Q: The target is hypoxanthine phosphoribosyltransferase, a purine salvage enzyme, from Halanaerobium.

Its sequence: METDKNLGKIIISEKEISEKVEELATQINKDYKDKEIIIVSILKSSLYFMTDLTQMLEIPLKLDFLEISHYSDEDDSGIIRVTRDLEFSIANKEVLIIENIIRTGLTQSYLLRNLKSRNPKSLNICTFLNNTEKKLVELPVHYSGFEVKDEYLVGYGLDYKEKYRNLPYIAEYNFN

The starting minibinder, 69 residues long: MSKEEFIEELKKIFREVRKEAEEKGNPLAVEDVEEVFFVHVLLIQEVKDDEKAREYFEEFKKRVEKLLR

A model of the two together, with the target as the first chain:
């Protein structure tokens, strides 16, 4: 089996991921002590981080998910929408959004606006990767793992054309 | 222009940017522009009047220009 030539250097190793997830879980366990939370994860990239993080949480929790449609030239409808909305009501609930990576912050700003209108008791964001220099909006990020720049990254849920999500590390992807 | 027409113009602009970026091998810029595109389509779909839709459309163009610099 040949090595994938486009798969570049490891940016965040499996060990570094595990240690950071534990660090974030410790912070969340402390802050939400004696509370219950609804975890909201956006499919599909955040699946791996959400699973690892929530297995380390020691607080009562429920899992819920959001999914936003992808634009396709082949689909005449061309409608952009939230294709999967939350199953649980979040009114008067502690809500923690889990993201794999935040770049421009626009998706998260839109979702915060939408979810705030549902009157949660609290609404916070945890992201594994954060590009602080790329933001187009002001965005409160309450828990942040690693800072990243403008590299194309794959692994730990991050993909190129639906490949590499299952890598247990995060690596650069080289197009040339 | 109606909000529906603004959405069609956003789609046209996005297709042009995607094509250019694919030809140049710059997929990271495409992902950032795609995020701006998705959010602005959602915003335009939610508003009731065409003047607000125009504001979001103009905002989209400015943000795309910033990302492509």
């Amino acid at each position: 089996m040949e090595t994938d030539k486009n798969l570049g250097k490891i940016i965040i190793s499996e060990k570094e991921i595990s240690e950071k997830v534990e660090e974030l879980a410790t912070q969340i366990n402390k802050d939400y002590k004696d509370k219950e939370i609804i975890i909201v994860s956006i499919l599909k990239s955040s699946l791996y981080f959400m699973t690892d993080l929530t297995q380390m949480l020691e607080i009562p929790l429920k899992l819920d998910f959001l999914e936003i449609s992808h634009y396709s030239d082949e689909d005449d409808s061309g409608i952009i929408r939230v294709t999967r909305d939350l199953e649980f009501s979040i009114a008067n609930k502690e809500v923690l959004i889990i993201e794999n990576i935040i770049r421009t912050g626009l998706t998260q700003s839109y979702l915060l606006r939408n979810l705030k209108s549902r009157n949660p008791k609290s609404l916070n964001i945890c992201t594994f990767l954060n590009n602080t220099e790329k933001k187009l909006v002001e965005l409160p990020v309450h828990y942040s793992g690693f800072e990243v720049k403008d590299e194309y990254l794959v692994g730990y849920g991050l993909d190129y054309k639906e490949k590499y999500r299952n890598l247990p590390y995060i690596a650069e992807y080289n197009f040339n | 222009m109606s909000k529906e027409e603004f959405i069609e113009e956003l789609k046209k602009i996005f297709r042009e940017v995607r094509k250019e970026a694919e030809e140049k091998g710059n997929p990271l810029a495409v992902e950032d522009v795609e995020e701006v595109f998705f959010v602005h389509v959602l915003l335009i779909q939610e508003v009731k009047d065409d003047e607000k839709a125009r504001e979001y459309f103009e905002e989209f163009k400015k943000r795309v220009e910033k990302l492509l610099r």

What is the site like?

A: It combines a helical stretch bearing target L106, T107, Y110 and R113 with loops carrying Y71, I80, R103, T104, L136 and Y152. The binder's second helix lies across it, flanked by the first and third. All structures and effects here are expectations from a computer model, and real binding may differ.

Q: What do the binder replacements F14→L, E31→D and F37→K do?

A: They are predicted to destabilize the complex, so the start remains the working design. Both phenylalanines lie against target Y71, and neither successor does. The shorter D31 still hydrogen-bonds to target Y152 but no longer rests on it. Uncovering these tyrosines may be the cost.

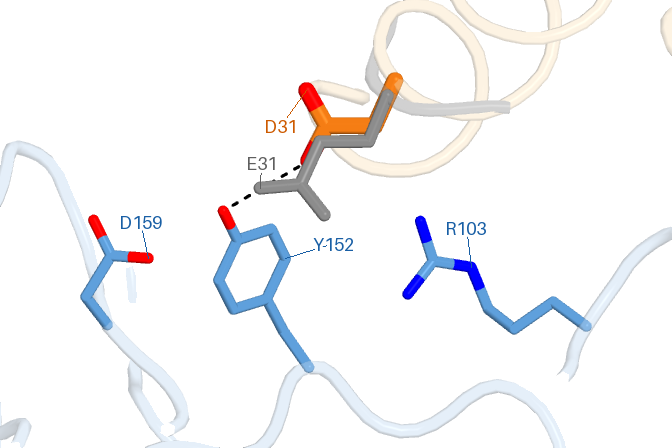
E31→D near target R103, Y152 and D159, with the old side chain gray, the new orange and the target blue. These views use one predicted model apiece and draw its polar contacts as dashes; the text goes by what most predictions agree on, which may be fewer bonds.

Q: And F38→L with L42→D, in the second helix?

A: Predicted stability is about unchanged, and neither is kept. L38 trades target I80 for G78. D42 gains a salt bridge to target R113, but binder D32 loses one to target K134, so gains and losses may cancel.

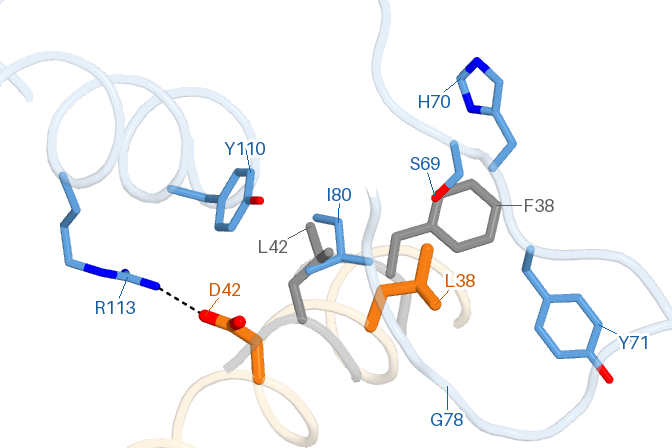
F38→L and L42→D among target Y71, I80, Y110 and R113.

Q: What about E8→R, R63→H and K66→I?

A: This variant is a better predicted binder and becomes the working design. Position 8 makes no lasting contact either way. In the third helix, H63 still meets target L106 and L136, and I66 meets L136. Shedding positive charge beside these leucines plausibly helps, though no replacement can be credited alone.

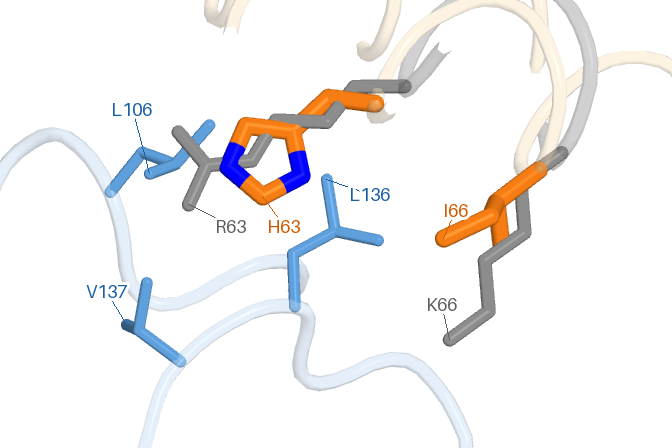
R63→H and K66→I beside target L106 and L136.

Q: How do R15→N, L42→W and H63→F fare?

A: They give a poorer predicted binder and are dropped. N15, in the first helix, forfeits arginine's hydrogen bond to target Y71 and salt bridge to D73. The bulky W42 reaches target I68 and V82 but leaves R81, while F63 keeps the same partners. Added nonpolar surface apparently fails to repay the losses.

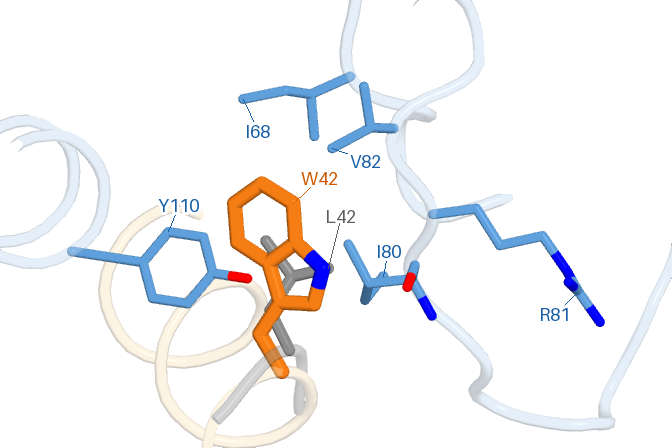
L42→W amid target I68, I80, V82 and Y110.

Q: What follows from L42→R, E46→K and V47→F?

A: The complex is predicted to be destabilized, so the working design stands. E46 hydrogen-bonds to target Y110 and pairs with R113; lysine does neither, and may be repelled by that arginine. R42 makes its own hydrogen bond to target Y110, while loop position 47 stays peripheral.

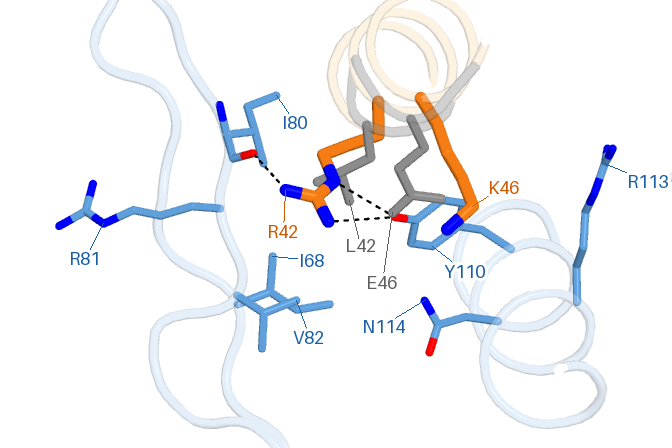
L42→R and E46→K near target I80, Y110 and R113.

Q: Suppose the replacements are E35→Y, V39→Y and L67→Y?

A: That variant is a far poorer predicted binder and is discarded. Its placement is too uncertain to describe new contacts. In the working design, E35 hydrogen-bonds to target T104 and T107, V39 sits against target L106 and T107, and L67 meets target L136. Large rings may simply not fit.

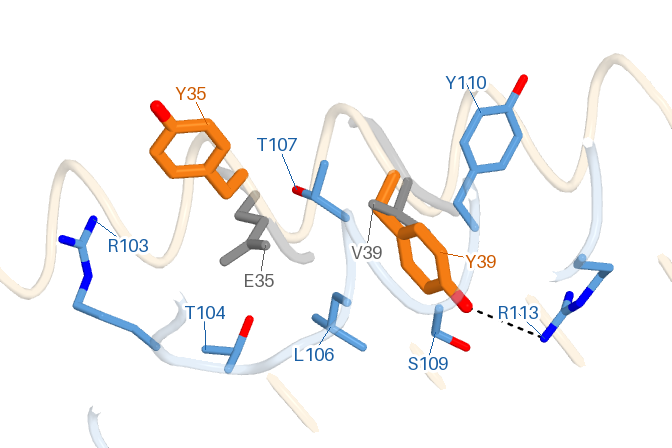
E35→Y and V39→Y with target T104, L106 and T107.

Q: What of R18→V, K19→R and E31→M?

A: Predicted binding stays level, and none is adopted. V18 gives up the salt bridge to target D73, and position 19 has no steady partner. M31 exchanges polar bonds to target R103 and Y152 for packing against both, which suggests either chemistry can serve there.

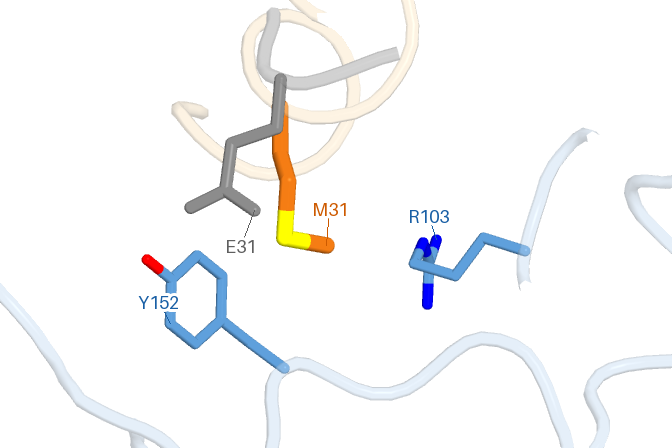
E31→M beside target R103 and Y152.

Q: And R18→V paired with F38→R?

A: The pair is predicted neither to stabilize nor to destabilize the complex appreciably, and is set aside. R38 stays against target I80 and swaps Y71 for H70. Binder R18's salt bridge again disappears without a net penalty, so it may be dispensable.

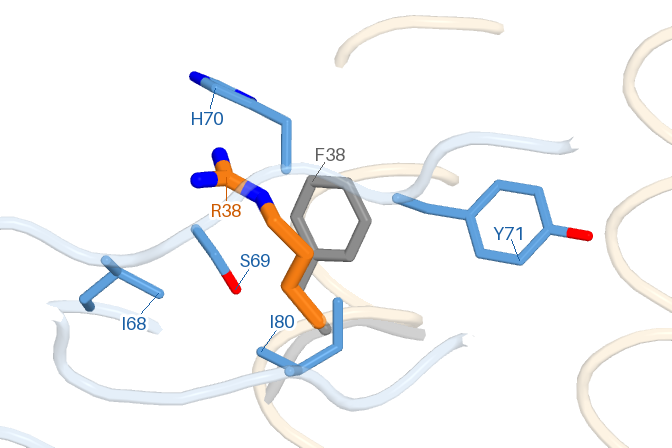
F38→R near target H70, Y71 and I80.

Q: What happens with F37→H and F38→M?

A: Together they are predicted to stabilize the complex, and both join the working design. The old rings each touch target Y71 and I80. Now H37 keeps Y71, while the flexible M38 reaches target I68. Binder K11 and R15 gain hydrogen bonds to the target backbone at D75 and D73, so slimmer side chains may let that loop settle against the first helix.

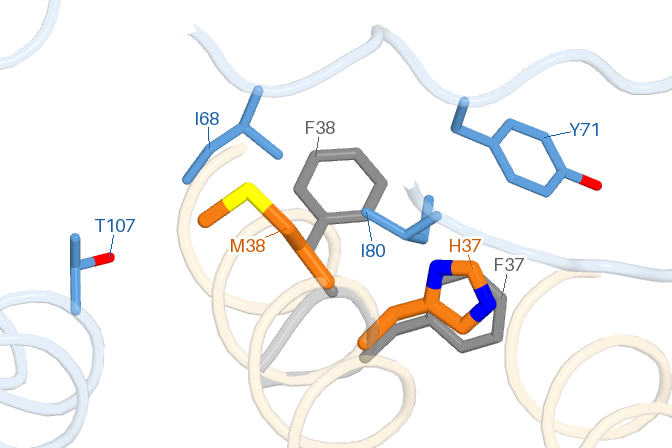
F37→H and F38→M among target I68, Y71 and I80.

Q: How about Q45→M and E46→Y, at the end of the second helix?

A: The result is a poorer predicted binder, which is not kept. Q45's hydrogen bond to the backbone of target I80 goes, as does E46's to target Y110. The new side chains only graze those residues, suggesting that well-placed polar groups matter more than bulk here.

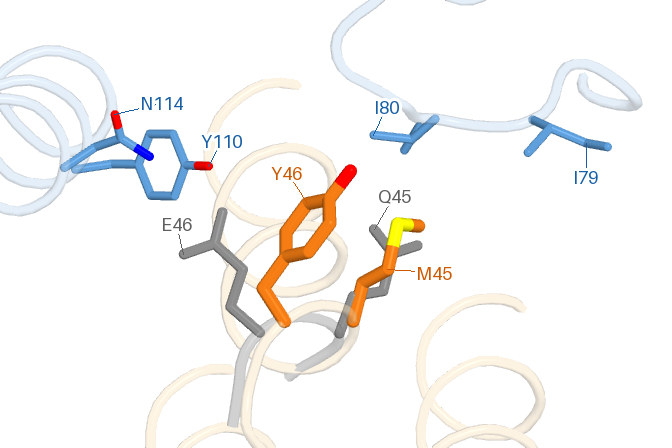
Q45→M and E46→Y near target I79, I80 and Y110.

Q: What do E35→L and L67→V do?

A: They are predicted to destabilize the complex and are left out. Leucine cannot reproduce glutamate's hydrogen bonds to target T104 and T107, including the one to T107's backbone. The shorter V67 scarcely reaches target L136. Either loss could be responsible.

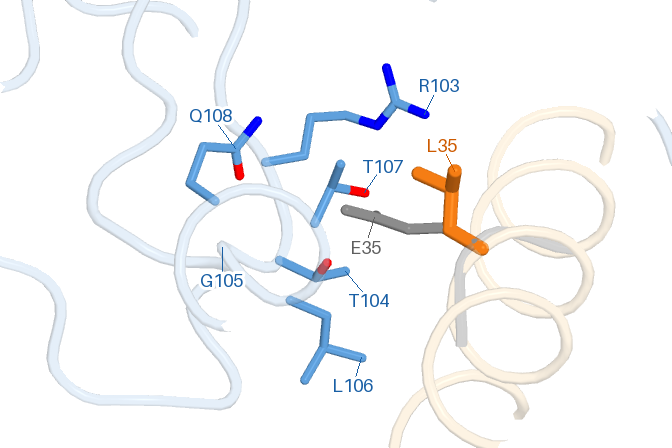
E35→L beside target T104, L106 and T107.

Q: And P27→I, H37→Y and V39→N?

A: This is a poorer predicted binder, leaving the working design unchanged. All three positions keep their partners, and N39 even adds a hydrogen bond to target T107, so the local contacts offer little explanation. A polar amide beside target L106 may be costly, as may binder M38's departure from target I68.

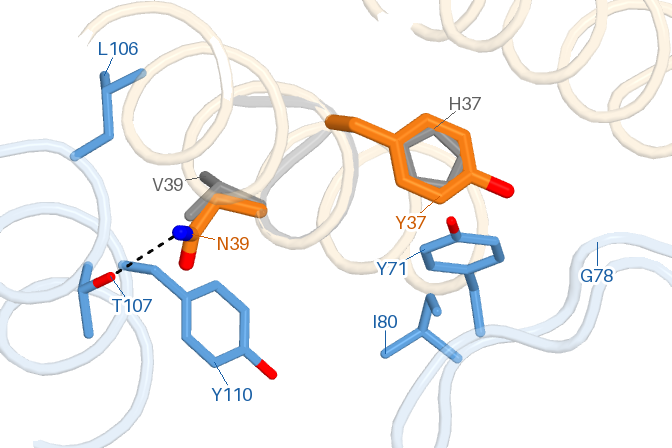
H37→Y and V39→N near target Y71, L106 and T107.

Q: What comes of K11→F, E31→M and V41→S?

A: A better predicted binder, which becomes the working design. F11 gives up lysine's hydrogen bond to the backbone of target D75 and spreads its ring across Y71, D76, S77 and G78. M31 lies against target R103 and Y152, and the smaller S41 keeps target I80 but leaves I79. Broader coverage of the loop is a plausible cause, although the three replacements are not separated.

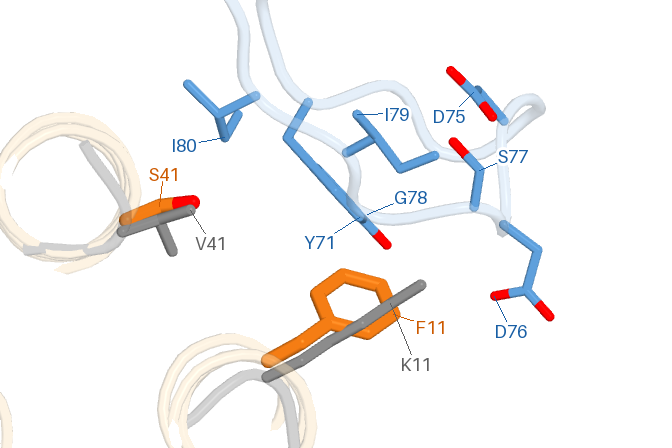
K11→F and V41→S with target Y71, D76, S77, G78 and I80.

Q: How does a variant with R18→L, M31→F and E34→S compare?

A: These replacements are predicted to destabilize the complex and are not retained. L18 keeps target Y71 but cannot pair with D73. F31 holds target R103 and loses Y152, perhaps because a rigid ring adapts less well than methionine. S34 loses only a glancing contact with target Y71.

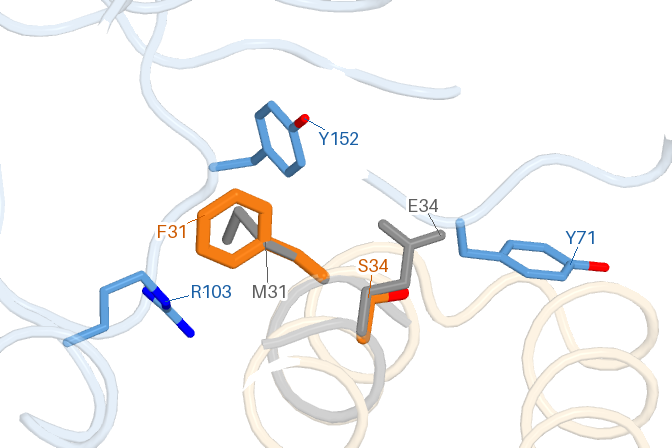
M31→F and E34→S near target Y71, R103 and Y152.

Q: What about F11→H, L28→Y and M38→W?

A: They make a poorer predicted binder, so the working design holds. H11 hydrogen-bonds to target D76 but loses Y71 and S77. Y28 adds target R103 and a hydrogen bond to the backbone of L153, and W38 adds target I80 and Y110. Meanwhile binder M31, E35 and V39 each lose some packing, so the larger rings may be displacing their neighbours.

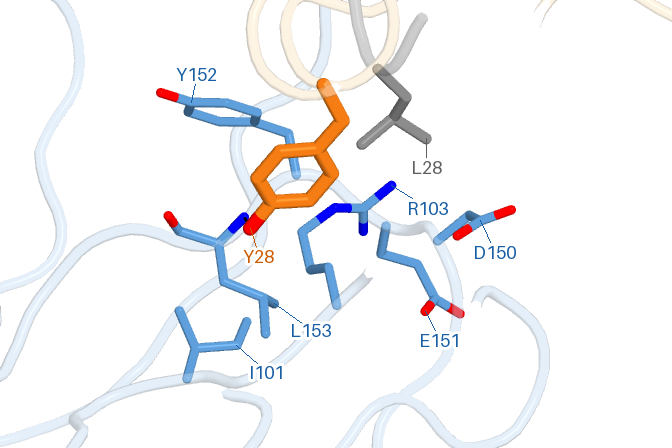
L28→Y among target R103, D150, E151, Y152 and L153.

Q: Which design comes out best overall?

A: The one carrying E8→R, K11→F, E31→M, F37→H, F38→M, V41→S, R63→H and K66→I. It is a far better predicted binder than the start, with a confidently modelled interface.

Its sequence: MSKEEFIRELFKIFREVRKEAEEKGNPLAVMDVEEVHMVHSLLIQEVKDDEKAREYFEEFKKHVEILLR

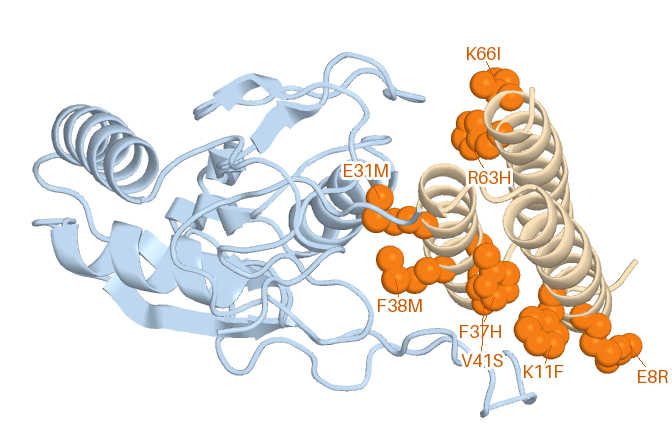
The whole final complex, with the target pale blue, the binder pale orange and side chains that differ from the start as orange spheres.

Q: What does this target want from a binder?

A: The predictions favor a second helix with polar anchors among moderately sized nonpolar residues. The anchors are binder E35 for target T104 and T107, D32 for target R103, Q45 for the backbone of target I80, and E46 for target Y110 and R113. Binder M38, V39 and L42 cover target I68, L106 and I80, while binder P27, L28 and M31 gather around target Y152.

On the flanks, they favor binder F11 and F14 by target Y71, R15 near that loop's aspartates, and binder H63, I66 and L67 against target L136.

They disfavor variants that remove the anchors at binder positions 35, 45 or 46, or introduce large rings at 28, 31, 39 or 42, or tryptophan at 38, even where new contacts appear. Because the replacements come in groups, each single-position preference remains an inference.